A loop phenylalanine, set between a glycine and a proline, marks the site addressed here on ClpS, the ATP-dependent Clp protease adapter protein from Rhizobium. The binder is a 123-residue nanobody. Every structure described below is computed, and every conclusion about binding is a prediction drawn from those structures, not a measurement.

Target sequence: MSENTTVKPTTKAKPKLERPKLYKVILLNDDYTPREFVTIVLKSVFRMSAEAGHRVMMTAHRMGLAVVVVCAKDIAETKAKEAVDLAKEAGFPLMFITEPEE

Starting nanobody: QVQLQESGGGLVQAGGSLRLSCAASERLSLDFIVGWFRQAPGREREFLAQISLRIGYTYYAESVKDRTTISRDNAKNTVYLEMNNLNADDTGIYFCAARDKNRSRYNLEPQYWGQGTQVTVSS

A model of the two together, with the target as the first chain:
């Protein structure tokens, strides 16, 4: 039995695909939020491994900020808001922001 | 105006435990973070532990986390501190304090303080 494809309607060209605009979620360093809490947020909200979370925290400490993930705009904004809200409810000033990847 | 009153202090034997209570004069808003601090004579006030009243998240100073528990009973408007395996360095005045987590993002200084309760650990 061959896998011959049935005839399809003729289309002259595929629609031009727009490249999805990706956004960075960025962790900002601060001097008040405990490392233990930052680890909880990176694990629970962003599903990071312990090793990846440690590297992100070290980068943020050293450079003042670190990229956590790059993803679609709606997802990036949702995750950043979830992380900031969790920090606020725990009583810490931890901040995540989003910006376009360009 | 929130007023806080500590109780449960006194003389405790080395190796023993303490259980302190922090009662509020009014129903505490769930927007408060309640913490415990202590101060030995001639030293600066030291943070021990805090709890978020809304979500119950607890955070402890590293120096005491292995033997300390903070908890809340919202029905009684009370926050508790338990500390085990006491030694002479635990002697001091213990304060509870409350801060509104919505008041300032980066100023973690509590707005309301209790009068303090003395804990003295004898050897």
């Amino acid at each position: 039995m061959s896998e011959n494809t049935t005839v399809k309607p003729t289309t002259k060209a595929k629609p031009k695909l727009e490249r999805p605009k990706l956004y960075k979620v960025i962790l900002l360093n601060d001097d008040y939020t405990p490392r233990e809490f930052v680890t909880i947020v990176l694990k629970s909200v962003f599903r990071m491994s312990a090793e990846a979370g440690h590297r992100v925290m070290m980068t943020a400490h050293r450079m003042g900020l670190a990229v956590v993930v790059v993803c679609a705009k709606d997802i990036a904004e949702t995750k950043a808001k979830e992380a900031v809200d969790l920090a606020k409810e725990a009583g810490f000033p931890l901040m995540f922001i989003t910006e376009p990847e360009e | 105006q929130v007023q806080l009153q500590e109780s449960g202090g006194g003389l405790v034997q080395a190796g023993g435990s303490l259980r302190l209570s922090c009662a509020a004069s009014e129903r505490l808003s769930l927007d408060f973070i309640v913490g415990w601090f202590r101060q030995a004579p001639g030293r600066e006030r030291e943070f021990l532990a805090q709890i978020s009243l809304r979500i119950g998240y607890t955070y402890y100073a590293e120096s005491v986390k292995d033997r300390t528990t903070i908890s809340r009973d919202n029905a009684k408007n009370t926050v508790y501190l338990e500390m085990n395996n006491l030694n002479a360095d635990d002697t001091g005045i213990y304060f509870c304090a409350a801060r509104d987590k919505n008041r300032s993002r980066y100023n973690l200084e509590p707005q309301y303080w209790g009068q303090g309760t003395q804990v003295t650990v004898s050897s």

Residues are numbered sequentially along each chain, without an antibody numbering scheme. The target's Phe92 adjoins a nonpolar patch comprising Pro34, Phe37, Ile40 and Ala90, with the charged helical residues Lys88 and Glu89 to one side and Tyr32, Pro93 and Met95 nearby. In the starting model, the binder's CDR2 covers the patch and reaches Glu89. Its CDR3 stretches from Lys88 to Tyr32, and Ile33 of its CDR1 meets the target's Gly91. Each mutant is made from, and compared with, the parent sequence, meaning the best design up to that point.

If Leu30Ser is applied to the binder, predicted binding stays essentially flat. This CDR1 position makes no lasting contact with the target as either leucine or serine, so trading a nonpolar side chain for a small polar one probably leaves the interface undisturbed. The parent sequence keeps Leu30.

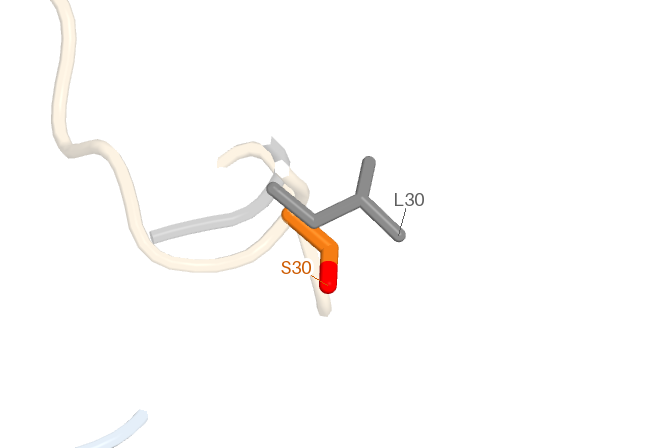
Leu30Ser, with no target residue near enough to draw; in all close-ups the old side chain is gray, the new one orange and target residues blue. Each close-up shows one of several predicted models, with close polar atoms joined by dashes; a bond that most other predictions lack is treated as absent in the text.

Tyr59Phe together with Tyr106Phe is predicted to be unfavorable for binding the target. Each replacement removes a hydroxyl and keeps the ring. In CDR2, Phe59 retains the target's Pro34 and Phe92 and adds Glu36 and Phe37, while in CDR3, Phe106 lies against the target's Tyr32 and Pro93 as the tyrosine does. Elsewhere, the binder's Gln50 gains a hydrogen bond to the target's Ala90 backbone, and its Leu108 reaches Phe92. However, the binder's Arg54, Ile55 and Tyr57 lose their contacts with the target's Glu89, Ala90 and Phe92, respectively. A shift in how CDR2 sits may outweigh the gains, though neither replacement can be singled out. Both tyrosines stay.

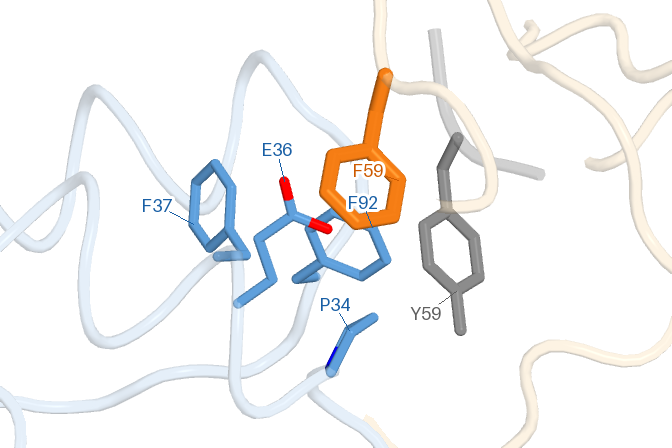
Tyr59Phe, shown with the target's Pro34, Glu36, Phe37 and Phe92.

The mutant carrying Arg54Asn and Lys101Ile is predicted to bind the target better. In the parent sequence, Arg54 of CDR2 and Lys101 of CDR3 both form salt bridges with the target's Glu89. Asn54 now offers that carboxylate a neutral hydrogen bond, and Ile101 keeps the lysine's close fit against the target's Lys88 and Glu89 without its charge. Isoleucine may suit the hydrocarbon stems of these side chains while removing a positive charge from beside Lys88, but the two replacements cannot be credited separately. This mutant becomes the parent sequence.

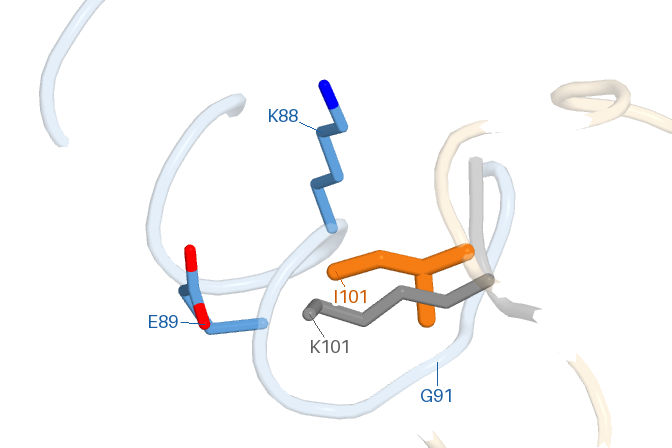
Lys101Ile, shown with the target's Lys88, Glu89 and Gly91.

The Asn54Lys mutant probably binds the target better, according to the prediction. Where asparagine makes a hydrogen bond to the target's Glu89, lysine lies along that side chain and forms a salt bridge with it. A close approach of like charges, between the binder's Asp31 and Glu89, also disappears, as does the contact between the binder's Arg105 and the target's Met95. With position 101 now neutral, a single positive partner may serve Glu89 well. The starting arginine also forms this bridge, and the two basic residues are not compared on the same background. Lys54 is carried forward.

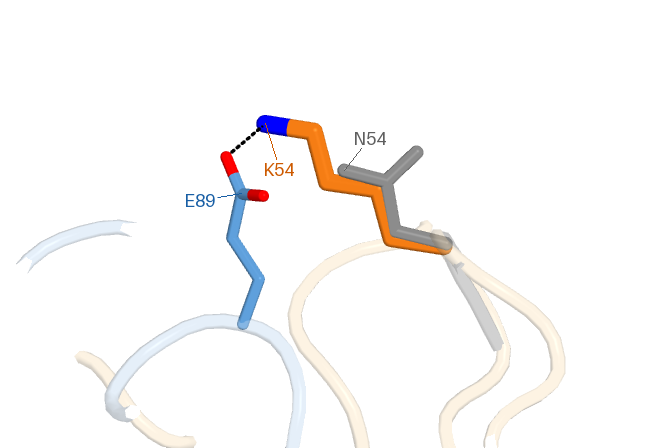
Asn54Lys, shown with the target's Glu89.

With Asn102Gly, the modelled association of the binder with the target seems to deteriorate. Asn102, in CDR3, makes a hydrogen bond to the target's Lys88, whereas glycine has no side chain to offer and holds no persistent contact. The lost bond is a plausible cause, and the added flexibility of glycine may contribute. Asn102 is retained.

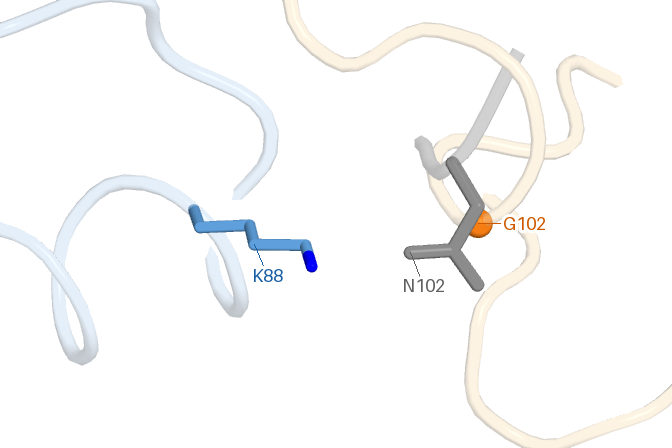
Asn102Gly, shown with the target's Lys88.

If Asn102Asp and Arg105Ile are applied together, binding is expected to go down. Asp102 turns the hydrogen bond with the target's Lys88 into a salt bridge. Further along CDR3, Arg105 gives up its hydrogen bond to the backbone of the target's Leu94, and the isoleucine only grazes Pro93 and Met95. The binder's Ser52 gains contact with the target's Ala90, while its Tyr57 loses the target's Ile40. The new charge pair evidently does not secure an overall gain, but the cost could come from either replacement. Neither is adopted.

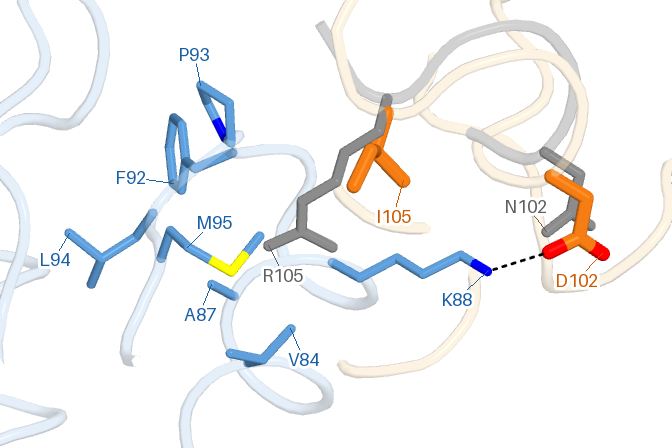
Arg105Ile and Asn102Asp, shown with target residues including Lys88, Pro93, Leu94 and Met95.

Tyr57Lys is predicted to be strongly unfavorable for binding the target. Tyr57, in CDR2, rests its ring on the nonpolar surface formed by the target's Phe37, Ile40, Ala90 and Phe92. With lysine, the binder cannot be placed reliably on the target, so no new contacts can be assigned. A slender, charged side chain is presumably a poor substitute for a broad ring on this surface. The tyrosine remains.

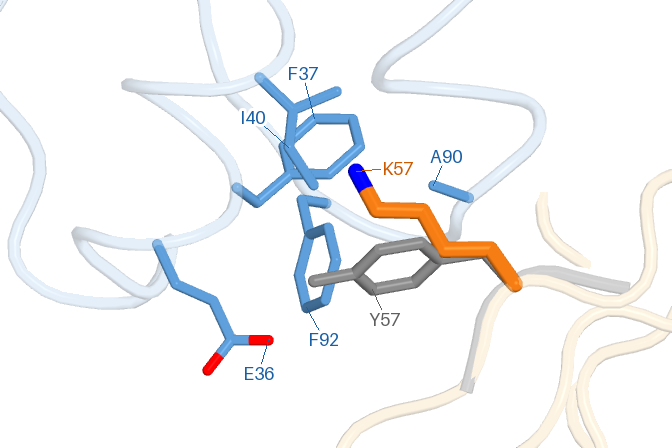
Tyr57Lys, laid onto the parent's pose, with the target's Glu36, Phe37, Ile40, Ala90 and Phe92.

The Ile55Gln mutant is predicted to bind the target much worse. Ile55, also in CDR2, sits against the target's Glu89 and Ala90, and the glutamine mutant yields no dependable model of the complex. The likely difficulty is that a flexible side chain ending in a polar amide replaces a compact hydrocarbon next to the alanine's methyl group. The replacement is discarded.

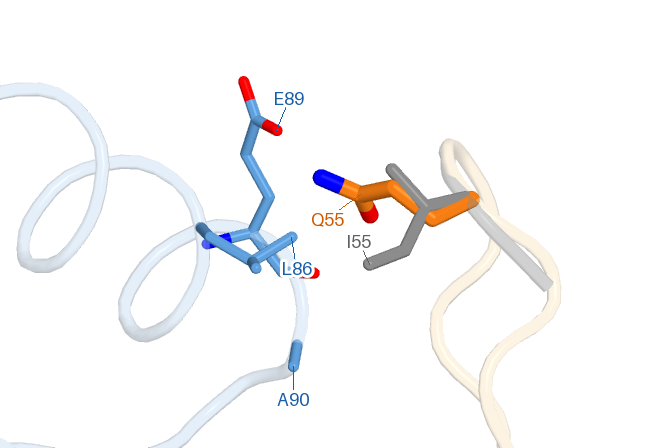
Ile55Gln, laid onto the parent's pose, with the target's Leu86, Glu89 and Ala90.

The Ile55Thr mutant probably binds the target worse, judging from the model. Threonine branches as isoleucine does but is shorter and more polar; it still touches the target's Glu89 and no longer reaches Ala90. Together with the larger penalty for glutamine, this suggests that the position needs enough nonpolar bulk to cover Ala90. Ile55 stays in the parent sequence.

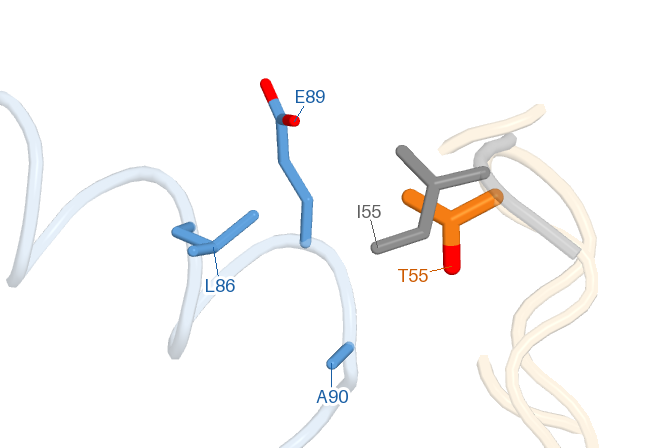
Ile55Thr, shown with the target's Leu86, Glu89 and Ala90.

With Tyr106Leu, the predicted association of the binder with the target seems to improve. In the current parent sequence, this CDR3 tyrosine touches only the target's Pro93. Leucine preserves that contact, and the binder's neighboring Arg105 regains contact with the target's Met95. A smaller aliphatic side chain appears sufficient for the proline ring and may let the loop settle more closely. The earlier phenylalanine at this position says little on the point, because it is accompanied by Tyr59Phe. Leu106 joins the parent sequence.

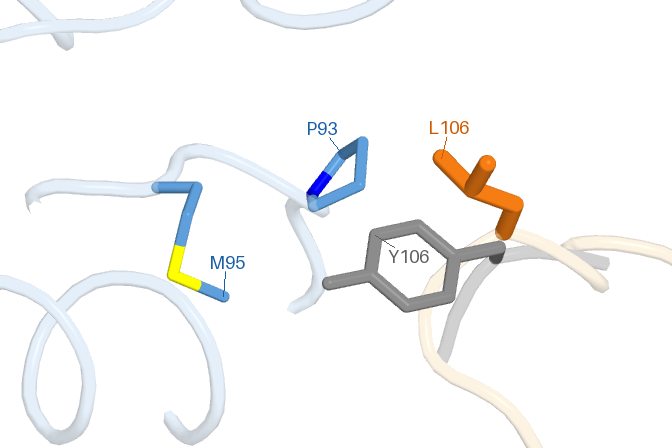
Tyr106Leu, shown with the target's Pro93 and Met95.

If Glu109Gln is applied to the binder, computed binding stays about level. Neither side chain at this CDR3 position engages the target consistently, so the negative charge seems to matter little to the interface. The parent sequence is unchanged.

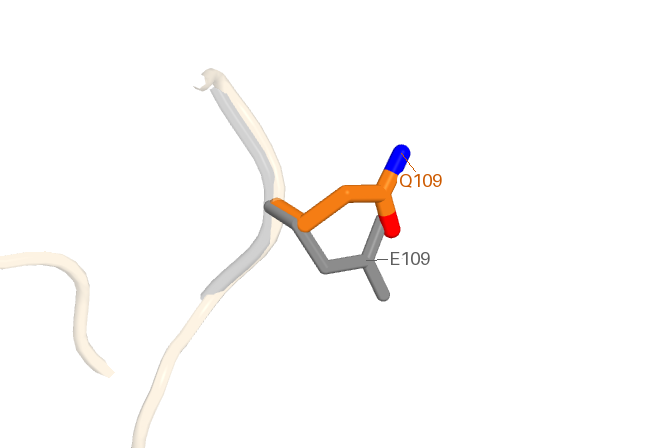
Glu109Gln, with no target residue near enough to draw.

Asp100Asn combined with Glu109Gln has no appreciable predicted effect on binding to the target. Both CDR3 positions lack stable target contacts before and after replacement, even though position 100 lies between the binder's contacting residues Arg99 and Ile101. Making the loop more positive at these positions appears to achieve nothing, and neither replacement is kept.

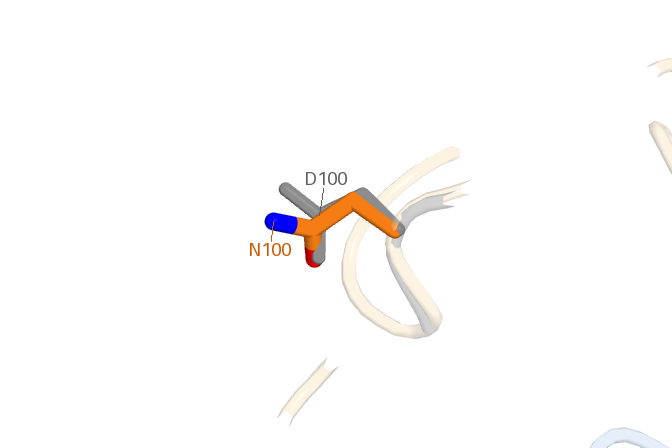
Asp100Asn, with no target residue near enough to draw.

The mutant carrying Ile101Lys and Asn102Asp is predicted to bind the target much worse. In the parent sequence, Ile101 leans on the target's Lys88 and Asn102 makes a hydrogen bond to it. In the mutant, Lys101 touches both Lys88 and Glu89 and forms a salt bridge with the latter, while Asp102 lies against Lys88 and forms a salt bridge there. The contacts look favorable and do not explain the result. One possibility is that these charge pairs fail to repay the cost of shedding water, particularly as the binder's Lys54 already pairs with Glu89. The penalty cannot be divided between the replacements, and both are dropped.

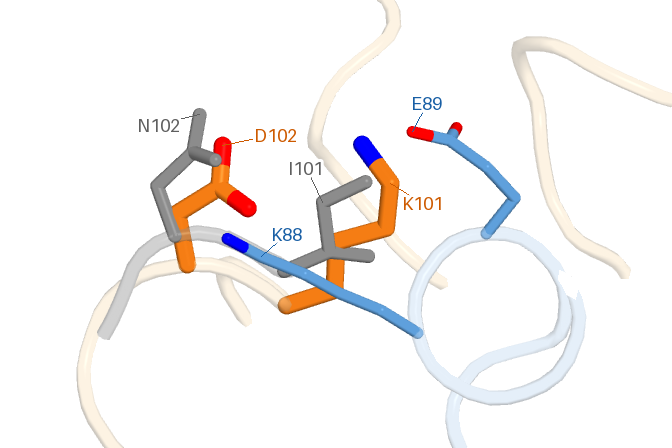
Ile101Lys and Asn102Asp, shown with the target's Lys88 and Glu89.

The Tyr57Trp mutant probably binds the target far worse, by the prediction. Tryptophan touches the same target residues as tyrosine, namely Phe37, Ile40, Ala90 and Phe92, so the contacts give no reason for the decline. The larger indole may fit the patch less well, or the tyrosine hydroxyl may matter. Aromatic character alone appears insufficient, and Tyr57 is retained.

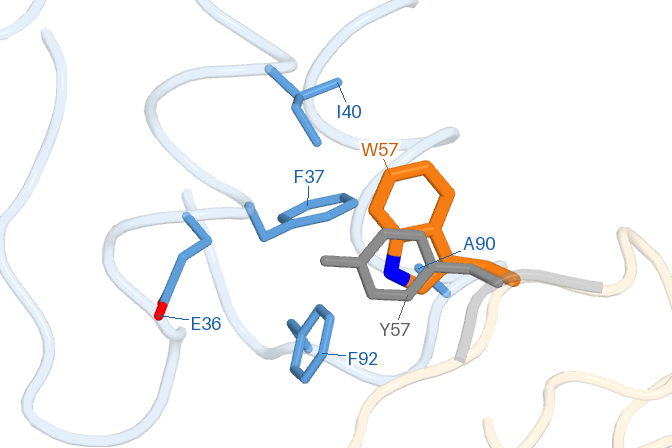
Tyr57Trp, shown with the target's Glu36, Phe37, Ile40, Ala90 and Phe92.

With Tyr59Lys, the computed association of the binder with the target seems to deteriorate sharply. The tyrosine ring lies against the target's Pro34 and Phe92, and with lysine the position of the binder becomes uncertain. Although the target's acidic Glu36 is nearby, a possible charge partner apparently cannot compensate for the loss of a flat surface against those rings. Tyr59 stays.

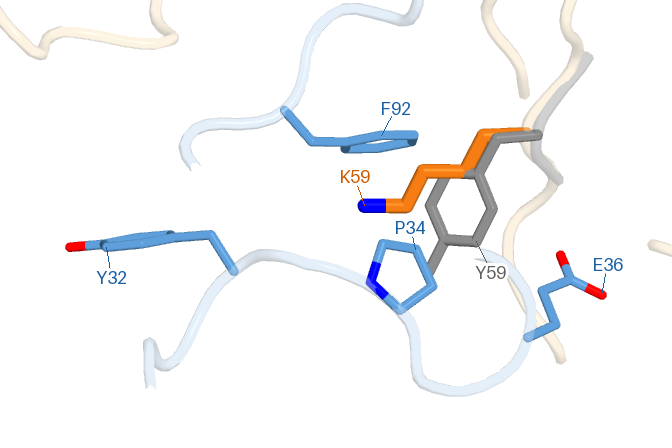
Tyr59Lys, laid onto the parent's pose, with the target's Tyr32, Pro34, Glu36 and Phe92.

If Tyr57Arg is applied to the binder, predicted binding goes down steeply. The tyrosine's contacts with the target's Phe37, Ile40, Ala90 and Phe92 give way to a complex that cannot be modelled with confidence. Arginine has a planar end that can stack on aromatic rings, but like lysine it brings charge to a nonpolar patch. With the tryptophan result, this suggests that both polarity and shape are constrained here. The replacement is not kept.

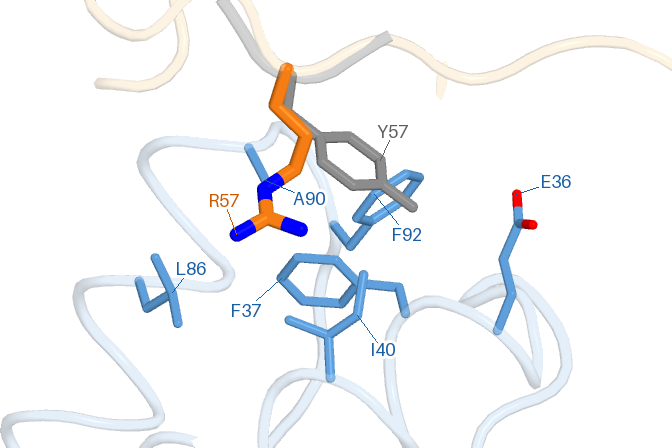
Tyr57Arg, laid onto the parent's pose, with target residues including Phe37, Ile40, Ala90 and Phe92.

Asn102Trp is predicted to be highly unfavorable for binding the target. The indole rests against the target's Lys88, but the hydrogen bond made by asparagine is gone. Glycine also loses this bond, and both aspartate-containing mutants fare worse despite their salt bridge, so a small, neutral hydrogen-bonding group seems the best match among those tried. Asn102 remains.

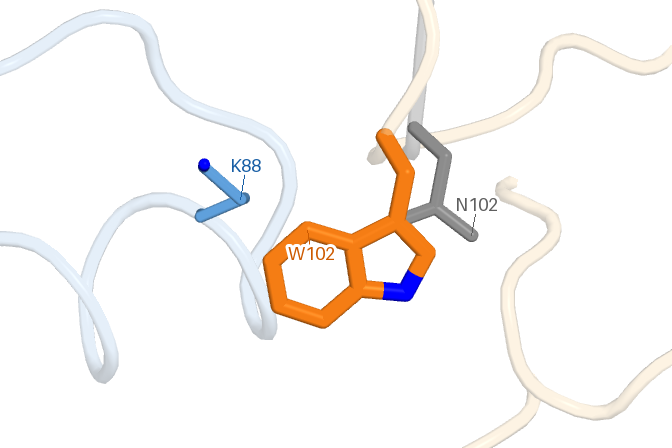
Asn102Trp, shown with the target's Lys88.

The Ile101Leu mutant is predicted to bind the target worse. Leucine keeps the isoleucine's contact with the target's Lys88 and adds one with Glu89, so lost contact does not account for the outcome. The two residues differ only in where they branch, and branching next to the backbone may give a better fit or a steadier CDR3. Ile101 is retained.

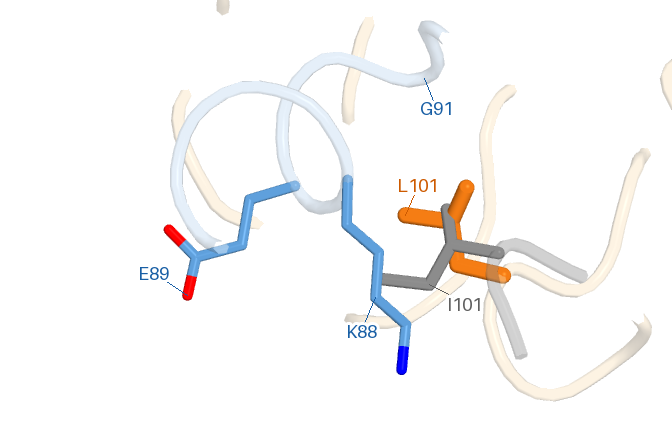
Ile101Leu, shown with the target's Lys88, Glu89 and Gly91.

The mutant carrying Ile33Lys and Leu108Tyr probably binds the target far worse, as modelled. In the parent sequence, Ile33 of CDR1 meets the target's Gly91, and Leu108 of CDR3 lies against the target's Tyr32 and Pro93. The mutant has no well-defined placement on the target. A charge beside the glycine or a bulkier ring beside the proline could each be disruptive, and their effects are not separated. Neither replacement is carried forward.

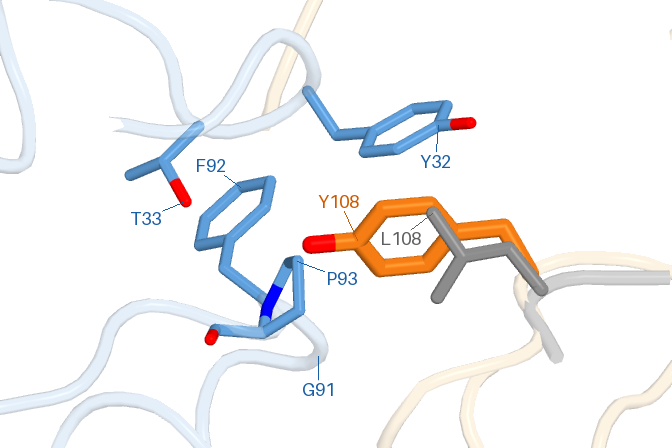
Leu108Tyr, laid onto the parent's pose, with target residues including Tyr32, Phe92 and Pro93.

The best design overall differs from the start by Arg54Lys, Lys101Ile and Tyr106Leu. It is predicted to bind far better than the starting nanobody, although confidence in its modelled interface is moderate.

Final nanobody: QVQLQESGGGLVQAGGSLRLSCAASERLSLDFIVGWFRQAPGREREFLAQISLKIGYTYYAESVKDRTTISRDNAKNTVYLEMNNLNADDTGIYFCAARDINRSRLNLEPQYWGQGTQVTVSS

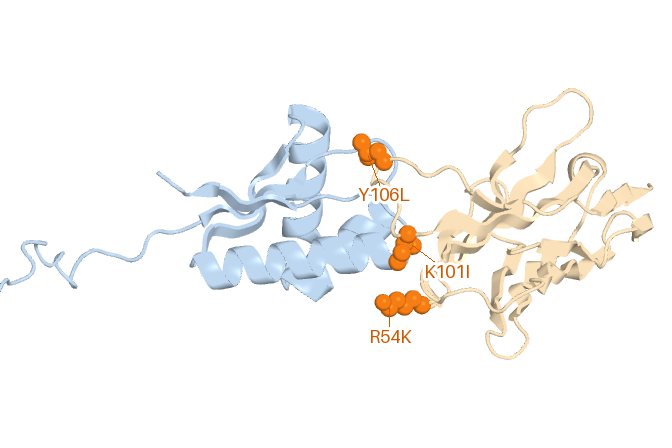
The final complex, with the target in pale blue, the binder in pale orange and the side chains that differ from the start as orange spheres.

The predictions favor a binder that covers the target's nonpolar patch with closely fitted CDR2 side chains: Tyr57 over Phe37, Ile40, Ala90 and Phe92, Tyr59 over Pro34 and Phe92, and Ile55 over Glu89 and Ala90. At the charged edge, they favor one positive residue, the binder's Lys54, for the target's Glu89, and neutral partners for the target's Lys88, namely the branched Ile101 and the hydrogen-bonding Asn102. Beside the target's Pro93, leucine is preferred to tyrosine at binder position 106.

The final model also has the binder's Ser52, Arg99 and Arg105 hydrogen-bonded to the target backbone at Glu89, Gly91 and Pro93, respectively, with the binder's Ile33 against Gly91 and its Leu108 against Tyr32 and Pro93. None of these is tested alone. The replacements tried at binder positions 30, 100 and 109 make little predicted difference.

The predictions argue against positive charge at binder positions 57 and 59, polar side chains at 55, tryptophan at 57 or 102, glycine at 102, leucine at 101, and a lysine–aspartate pair at 101 and 102. On this target, they favor side chains of the right shape and polarity over simply adding contacts or salt bridges.